# Designing a nanobody against a Lentzea AMIN-like protein

The target is an AMIN-like domain-containing protein from Lentzea, possibly one domain of it. The site spans several strands and neighbouring loops.

Target sequence: MKRFAAALIAVGTALSVVPQAAAAEYAELTNVRTGRHATFDRVVFDLTGGQPQDSASVVAQPENCGSGKPISAPGVEFLEVRLTPADAHGYTGSRNFTTPDLANVRSVVFTCDFEADLSIAIGLGRANAGYRAFFLTSPPRYVVDIDH

Starting nanobody: QVQLVESGGGLVQAGGSLRLSCAVSGRIFSIVAMGWFRQAPGKEREFVATINWNDGSTLYADSVKGRFTISRDTAKNMVFLQMNSLKIEDTALYYCAVASGIRKSPLITPDDYQYWGQGTQVTVSS

The two are predicted to dock like this:
Amino acid sequence: MKRFAAALIAVGTALSVVPQAAAAEYAELTNVRTGRHATFDRVVFDLTGGQPQDSASVVAQPENCGSGKPISAPGVEFLEVRLTPADAHGYTGSRNFTTPDLANVRSVVFTCDFEADLSIAIGLGRANAGYRAFFLTSPPRYVVDIDH
Amino acid sequence: QVQLVESGGGLVQAGGSLRLSCAVSGRIFSIVAMGWFRQAPGKEREFVATINWNDGSTLYADSVKGRFTISRDTAKNMVFLQMNSLKIEDTALYYCAVASGIRKSPLITPDDYQYWGQGTQVTVSS
């Protein structure tokens, strides 16, 4: 069984400290807010719960994650952010809306809210925009800044 | 809750050296880079140097290349700026900053950084 594993631990080995990656924690999206700043547009996803893992990619066309069908929304390209584990089941706002008061962001479109996989696409008026996507606390929120 | 605290500023004669330090207290998710910016009275905050938190690669403003060296201590969440051959035009308030999160940005503008210190004054006299 594990006598050699115990003996290997005893053979002068420093404690095997496996760095524990911070475990992704379940979050729920409760609100979406937008704002125009001097040099960038900001989209804020208000959260409750913990901090999930995030990822981001640029896509030409947002698609529903279940059906694979394209979703109609304004943008020449889309920054799709994904939070896992997360959902928006308690969110009551629009899941496909335009942002006429912003400089580059044109739309916000939910692409997935299924099996703890939450993804939202942000339609952009120009290609290759710089961006920053990051978590803040107090209150918990996921922030996406899109350069003008 | 998150604080960045700069130290090491002061008055120095042209040609002299200073070493700035910055410590982060509190929790920051996903540090990507730490950098130094500076601001002289009446001017915009300008980029000085940045260091990638993962691989230690560095980028410098042209005005400081060869004179300034940025370094990091990832275990202590500290960044340093060794400033040699100081010139009168280096006089400024020097800010430490942290960039976090996923990004497509060059890390050379203030908007690329989410957390900032209060600054430490560097004054270079002739």

Every structure and binding outcome here is a computed prediction, with no affinity measurement behind it. Numbering is sequential along each chain. All edits are in the binder, and each mutant is compared with the parent, the best design so far.

## CDR3 and CDR2

Problem: Binder Asp112 forms a salt bridge with target Arg132. What follows from changing aspartate 112 to tryptophan?

Solution: The edit is predicted to impair binding severely. No reliable pose emerges, probably because a bulky neutral ring cannot replace the charge pair.

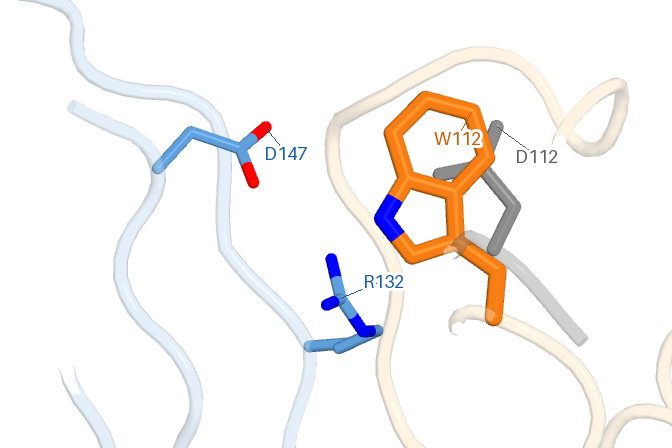
Aspartate 112 to tryptophan near target Arg132 and Asp147, with the old side chain gray, the new orange and target residues blue. The close-ups each come from a single predicted structure, whose polar contacts are dashed; only those that persist from model to model count as bonds in the text.

Problem: Binder Lys104 lies against target Tyr131, and their backbones hydrogen-bond. What about lysine 104 to arginine?

Solution: Predicted binding is essentially unchanged, so lysine stays. Arginine keeps both contacts and reaches target Glu77, Asn128 and Ala129, yet these additions bring no evident gain.

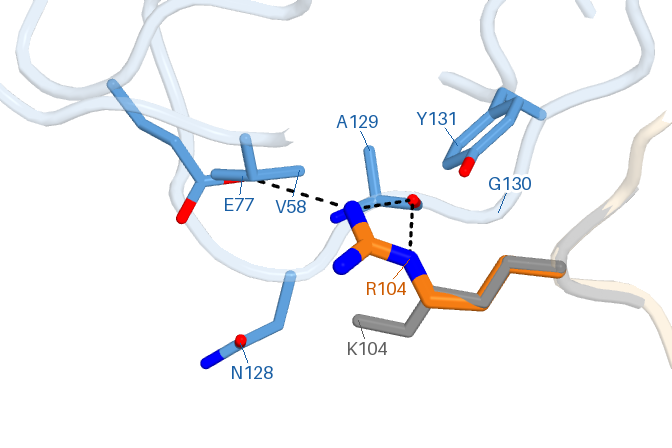
Lysine 104 to arginine, with target Glu77, Asn128, Ala129 and Tyr131.

Problem: Binder Ser100 only grazes target Phe134. How does serine 100 to aspartate fare?

Solution: It is predicted to impair binding greatly and yields no dependable pose. A charge beside that hydrophobic ring may be costly.

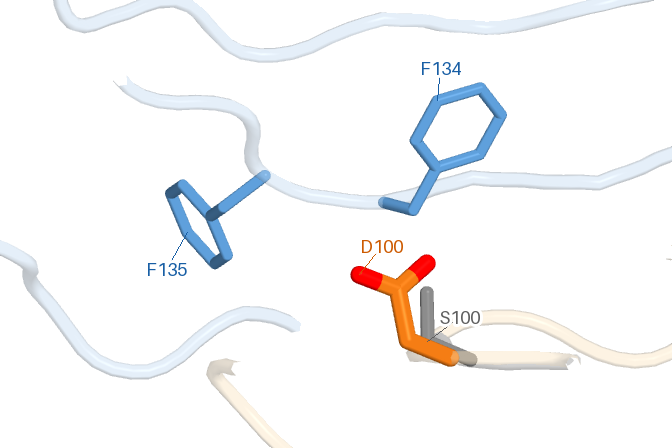
Serine 100 to aspartate, overlaid on the parent's pose by target Phe134 and Phe135.

Problem: Binder Asn52, in CDR2, has no lasting target contact. What does asparagine 52 to lysine do?

Solution: This mutant is predicted to improve binding and becomes the parent. Lysine makes no steady contact either, so the contacts leave the gain unexplained.

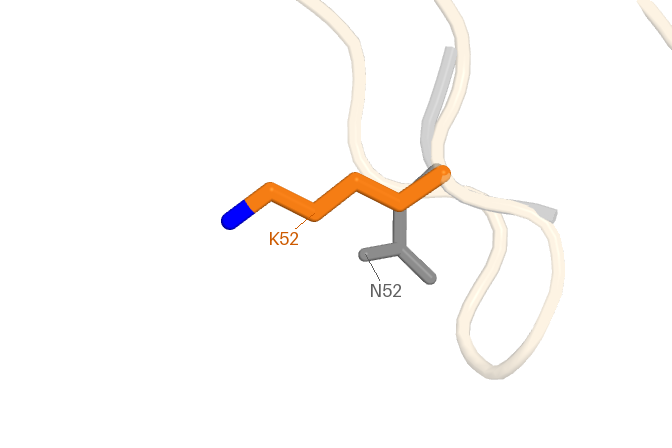
Asparagine 52 to lysine, with no target residue close enough to draw.

Problem: Binder Asp111 touches target Phe40 and hydrogen-bonds to Thr39 and, through backbone, Arg132. What happens with aspartate 111 to asparagine?

Solution: The edit is predicted to improve binding and is carried forward. The contacts are identical; perhaps a neutral amide is cheaper to tuck against Phe40.

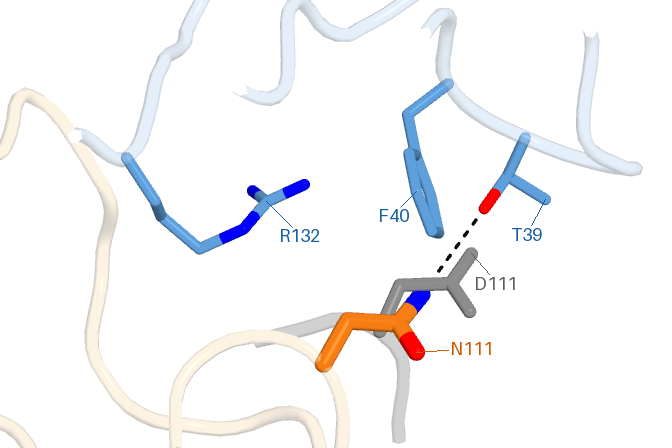
Aspartate 111 to asparagine, with target Thr39, Phe40 and Arg132.

## The middle of CDR3

Problem: Binder Ser105 brushes target Tyr131 and Arg132. What comes of serine 105 to arginine?

Solution: A large impairment of binding is predicted. The arginine settles on target Gly130, possibly deflected by the positive charges of binder Arg103 and target Arg132.

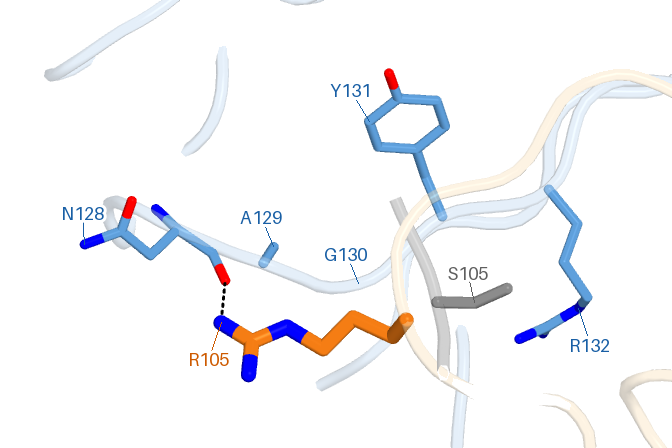
Serine 105 to arginine, with target Gly130, Tyr131 and Arg132.

Problem: Binder Arg103 rests on target Arg132, which Ser105 skims. What if arginine 103 to tyrosine accompanies serine 105 to arginine?

Solution: Together they are predicted to improve binding, and both enter the parent. Tyr103 lies on target Arg132. Arg105 now contacts target Tyr131 and Arg132, despite the like charge, and forms a salt bridge with Asp147. Binder Val24, Ile28 and Phe29 gain contacts, while Asn111 leaves target Thr39 and Phe40.

Tyrosine thus makes Arg105 acceptable, plausibly by relieving crowded positive charge, although it is never tested alone.

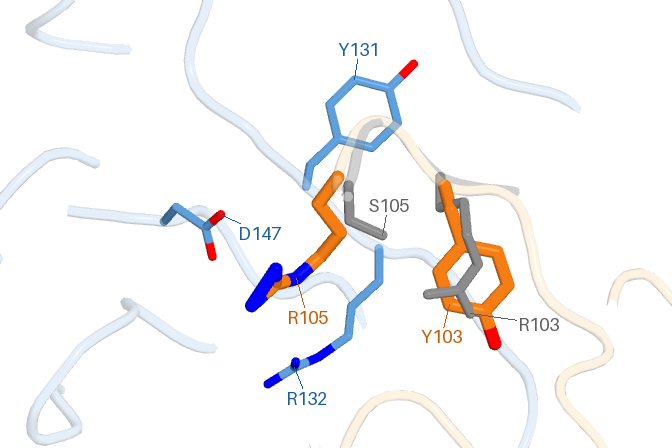
Arginine 103 to tyrosine and serine 105 to arginine, with target Tyr131, Arg132 and Asp147.

Problem: Binder Ile102 covers target Asp54, Ser55 and Ala56 and shares a backbone hydrogen bond with Ala133. What about isoleucine 102 to valine?

Solution: Valine is predicted to impair binding sharply. The backbone bond survives but the packing disappears, suggesting that the shorter side chain cannot reach.

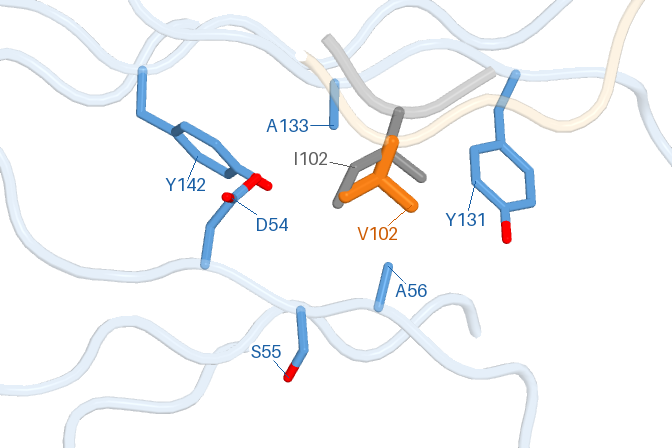
Isoleucine 102 to valine, with target Asp54, Ser55, Ala56 and Ala133.

Problem: Against the same target patch, how does isoleucine 102 to threonine do?

Solution: This too is predicted to impair binding severely, leaving no trustworthy pose. Threonine is both shorter and more polar, likely a poor substitute for hydrocarbon packing.

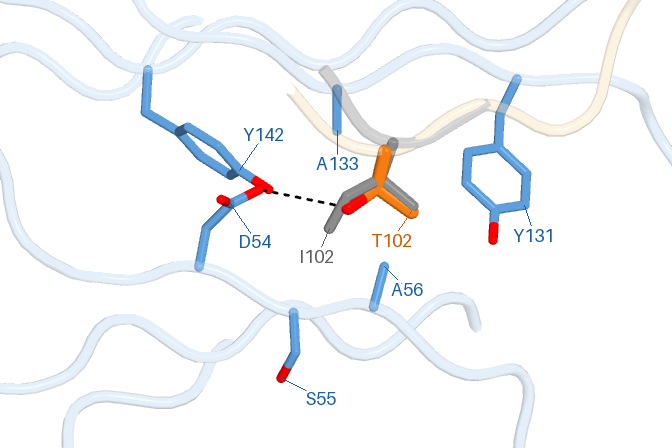
Isoleucine 102 to threonine, with target Asp54, Ser55 and Ala56.

## CDR1 and the Arg132 region

Problem: Binder Ile28 touches target Pro19 and makes backbone hydrogen bonds with Gln20 and Ala22, while Tyr103 rests on target Arg132. What do isoleucine 28 to threonine and tyrosine 103 to arginine do together?

Solution: The pair is predicted to impair binding greatly. The pose shifts, Thr28 holds no steady contact, and binder Arg105 again meets target Gly130. Renewed charge crowding is plausible, but neither edit is isolated.

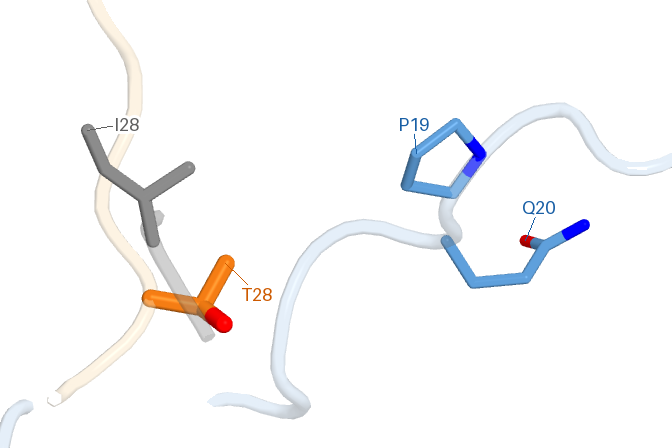
Isoleucine 28 to threonine, with target Pro19 and Gln20.

Problem: Binder Gly26 grazes target Pro19 and Gln20, on the loop Ile28 holds. What about glycine 26 to alanine with isoleucine 28 to proline?

Solution: Predicted binding hardly moves, and the parent stands. Neither new residue keeps a steady contact, so this loop contact seems dispensable. That casts suspicion on Arg103 in the previous mutant.

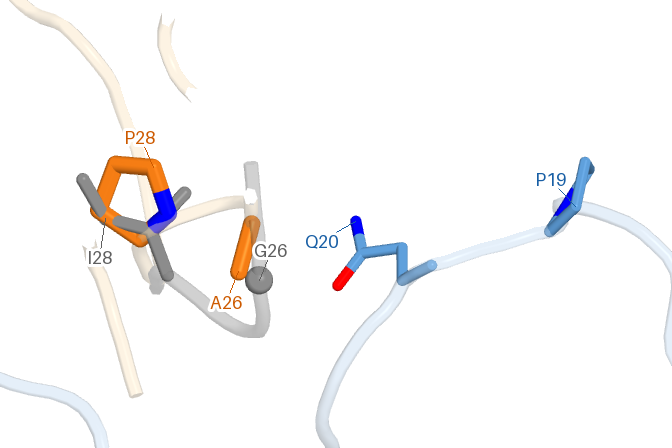
Glycine 26 to alanine and isoleucine 28 to proline, with target Pro19 and Gln20.

Problem: Binder Asp112 still pairs with target Arg132. How does aspartate 112 to tyrosine fare?

Solution: It is predicted to impair binding heavily. In a shifted pose, tyrosine contacts target Tyr131 and Arg132 and hydrogen-bonds to Asp147. As with tryptophan, the lost salt bridge or added bulk is the likely cost.

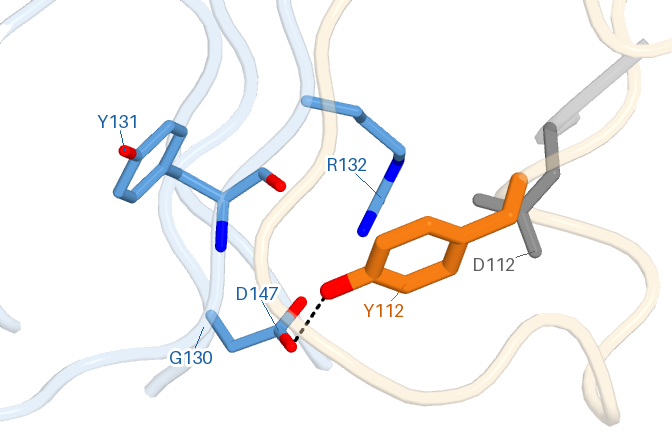
Aspartate 112 to tyrosine, with target Tyr131, Arg132 and Asp147.

Problem: Binder Phe29 sits against target Ala22, Gln51 and Gln53. What follows from phenylalanine 29 to glutamine?

Solution: Binding is predicted to stay about level, and phenylalanine remains. Glutamine hydrogen-bonds to target Gln51 and the Pro52 backbone, perhaps offsetting the lost ring packing.

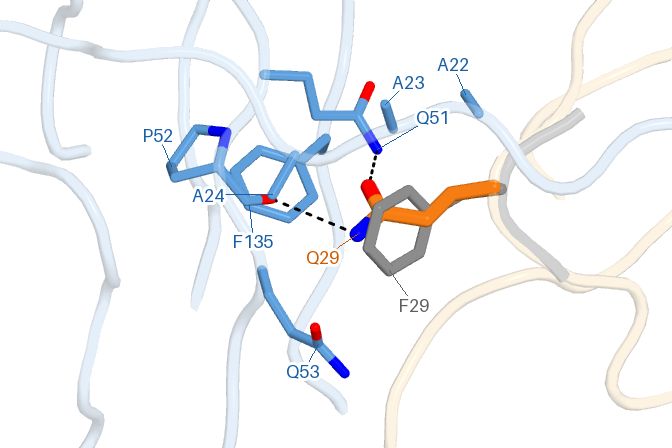
Phenylalanine 29 to glutamine, with target Ala22, Gln51, Pro52 and Gln53.

## Along the strands and their edges

Problem: Binder Ile102 covers target Asp54 through Ala56, and Tyr103 lies on target Arg132. What about isoleucine 102 to leucine with tyrosine 103 to proline?

Solution: The mutant is predicted to impair binding severely, with no convincing pose. Leucine's different branching or proline's backbone constraint could each be responsible.

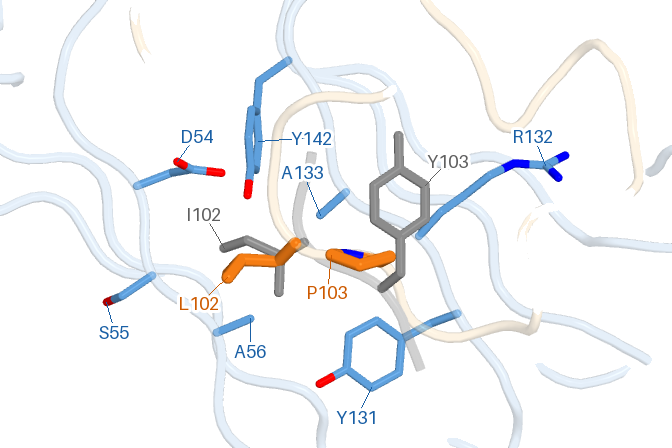
Isoleucine 102 to leucine and tyrosine 103 to proline, overlaid on the parent's pose by target Ala56 and Arg132.

Problem: Binder Gln114 lies across target Phe134 and Leu136. What does glutamine 114 to isoleucine do?

Solution: Despite those hydrophobic neighbours, it is predicted to impair binding greatly. Isoleucine keeps Phe134 but loses Leu136, and contacts with target Pro19 lapse elsewhere. Glutamine's reach may matter more than hydrophobicity.

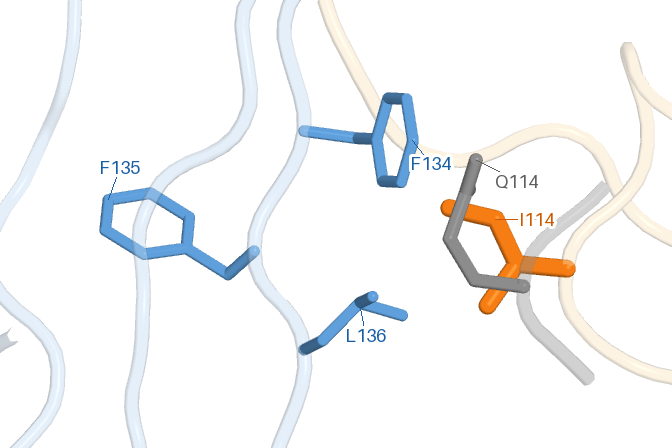
Glutamine 114 to isoleucine, with target Phe134 and Leu136.

Problem: Where binder Phe29 meets target Ala22, Gln51 and Gln53, what comes of phenylalanine 29 to arginine?

Solution: Little change in binding is predicted, and the parent is kept. Arginine touches target Ala22 and Gln51 and hydrogen-bonds to the Ala22 and Ala23 backbone. This position appears to accept varied chemistry.

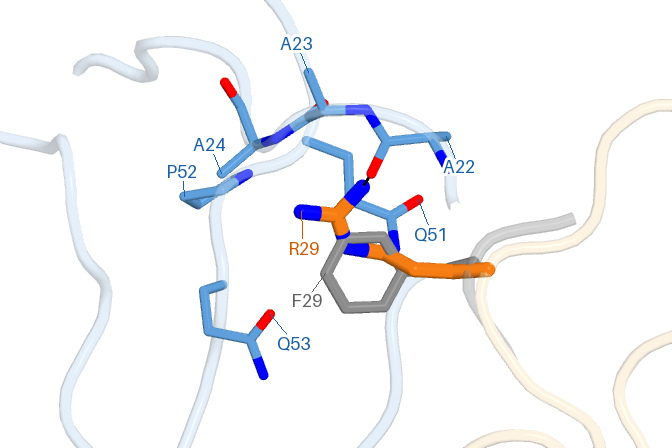
Phenylalanine 29 to arginine, with target Ala22, Ala23 and Gln51.

Problem: Binder Ile102 spans target Asp54 through Ala56 and bonds to the Ala133 backbone. What about isoleucine 102 to proline?

Solution: Proline is predicted to impair binding, though less than valine or threonine. It preserves the packing and backbone bond, which may soften the loss, but its rigid ring may fit less well.

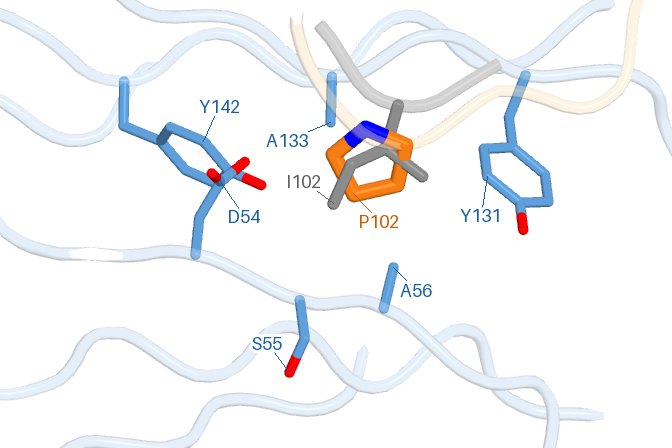
Isoleucine 102 to proline, with target Asp54, Ser55, Ala56 and Ala133.

Problem: Binder Lys104 still lies along target Tyr131, backbone to backbone. What happens with lysine 104 to isoleucine?

Solution: The edit is predicted to impair binding severely, and no credible pose results. Since arginine is tolerated, length, flexibility or positive charge probably matters here.

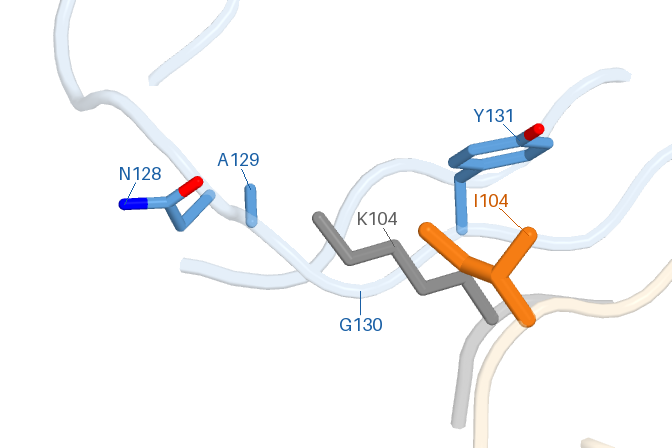
Lysine 104 to isoleucine, with target Asn128, Ala129, Gly130 and Tyr131.

## The whole interface

The best design carries asparagine 52 to lysine, arginine 103 to tyrosine, serine 105 to arginine and aspartate 111 to asparagine. It is predicted to improve binding greatly over the start, with a confidently modelled interface.

Best design: QVQLVESGGGLVQAGGSLRLSCAVSGRIFSIVAMGWFRQAPGKEREFVATIKWNDGSTLYADSVKGRFTISRDTAKNMVFLQMNSLKIEDTALYYCAVASGIYKRPLITPNDYQYWGQGTQVTVSS

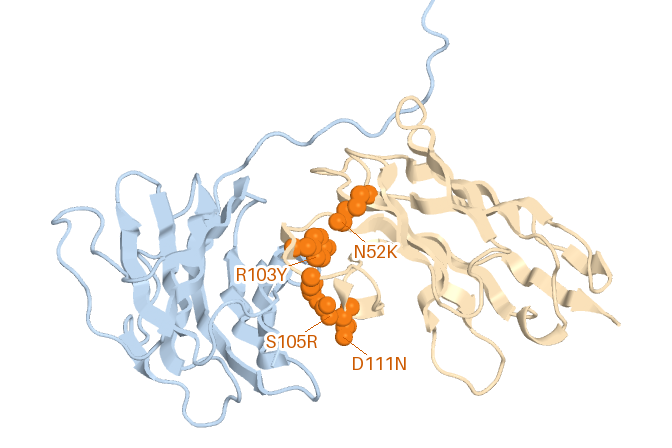
The final complex, target pale blue and binder pale orange, with changed side chains as orange spheres.

The predictions favor a CDR3 that bonds to the backbone of target Tyr131 and Ala133. Binder position 102 wants isoleucine against target Asp54 through Ala56, and 104 wants a long, positive side chain. Around target Arg132, they favor aspartate at binder 112 and tyrosine at 103, accompanied by Arg105 reaching target Asp147. Binder Gln114 suits target Phe134 and Leu136. Lys52 and Asn111 are also favored for less certain reasons, while CDR1 appears more forgiving.

The predictions argue against arginines at both 103 and 105, aromatic rings at 112, aspartate at 100, smaller side chains at 102, and isoleucine at 104 or 114.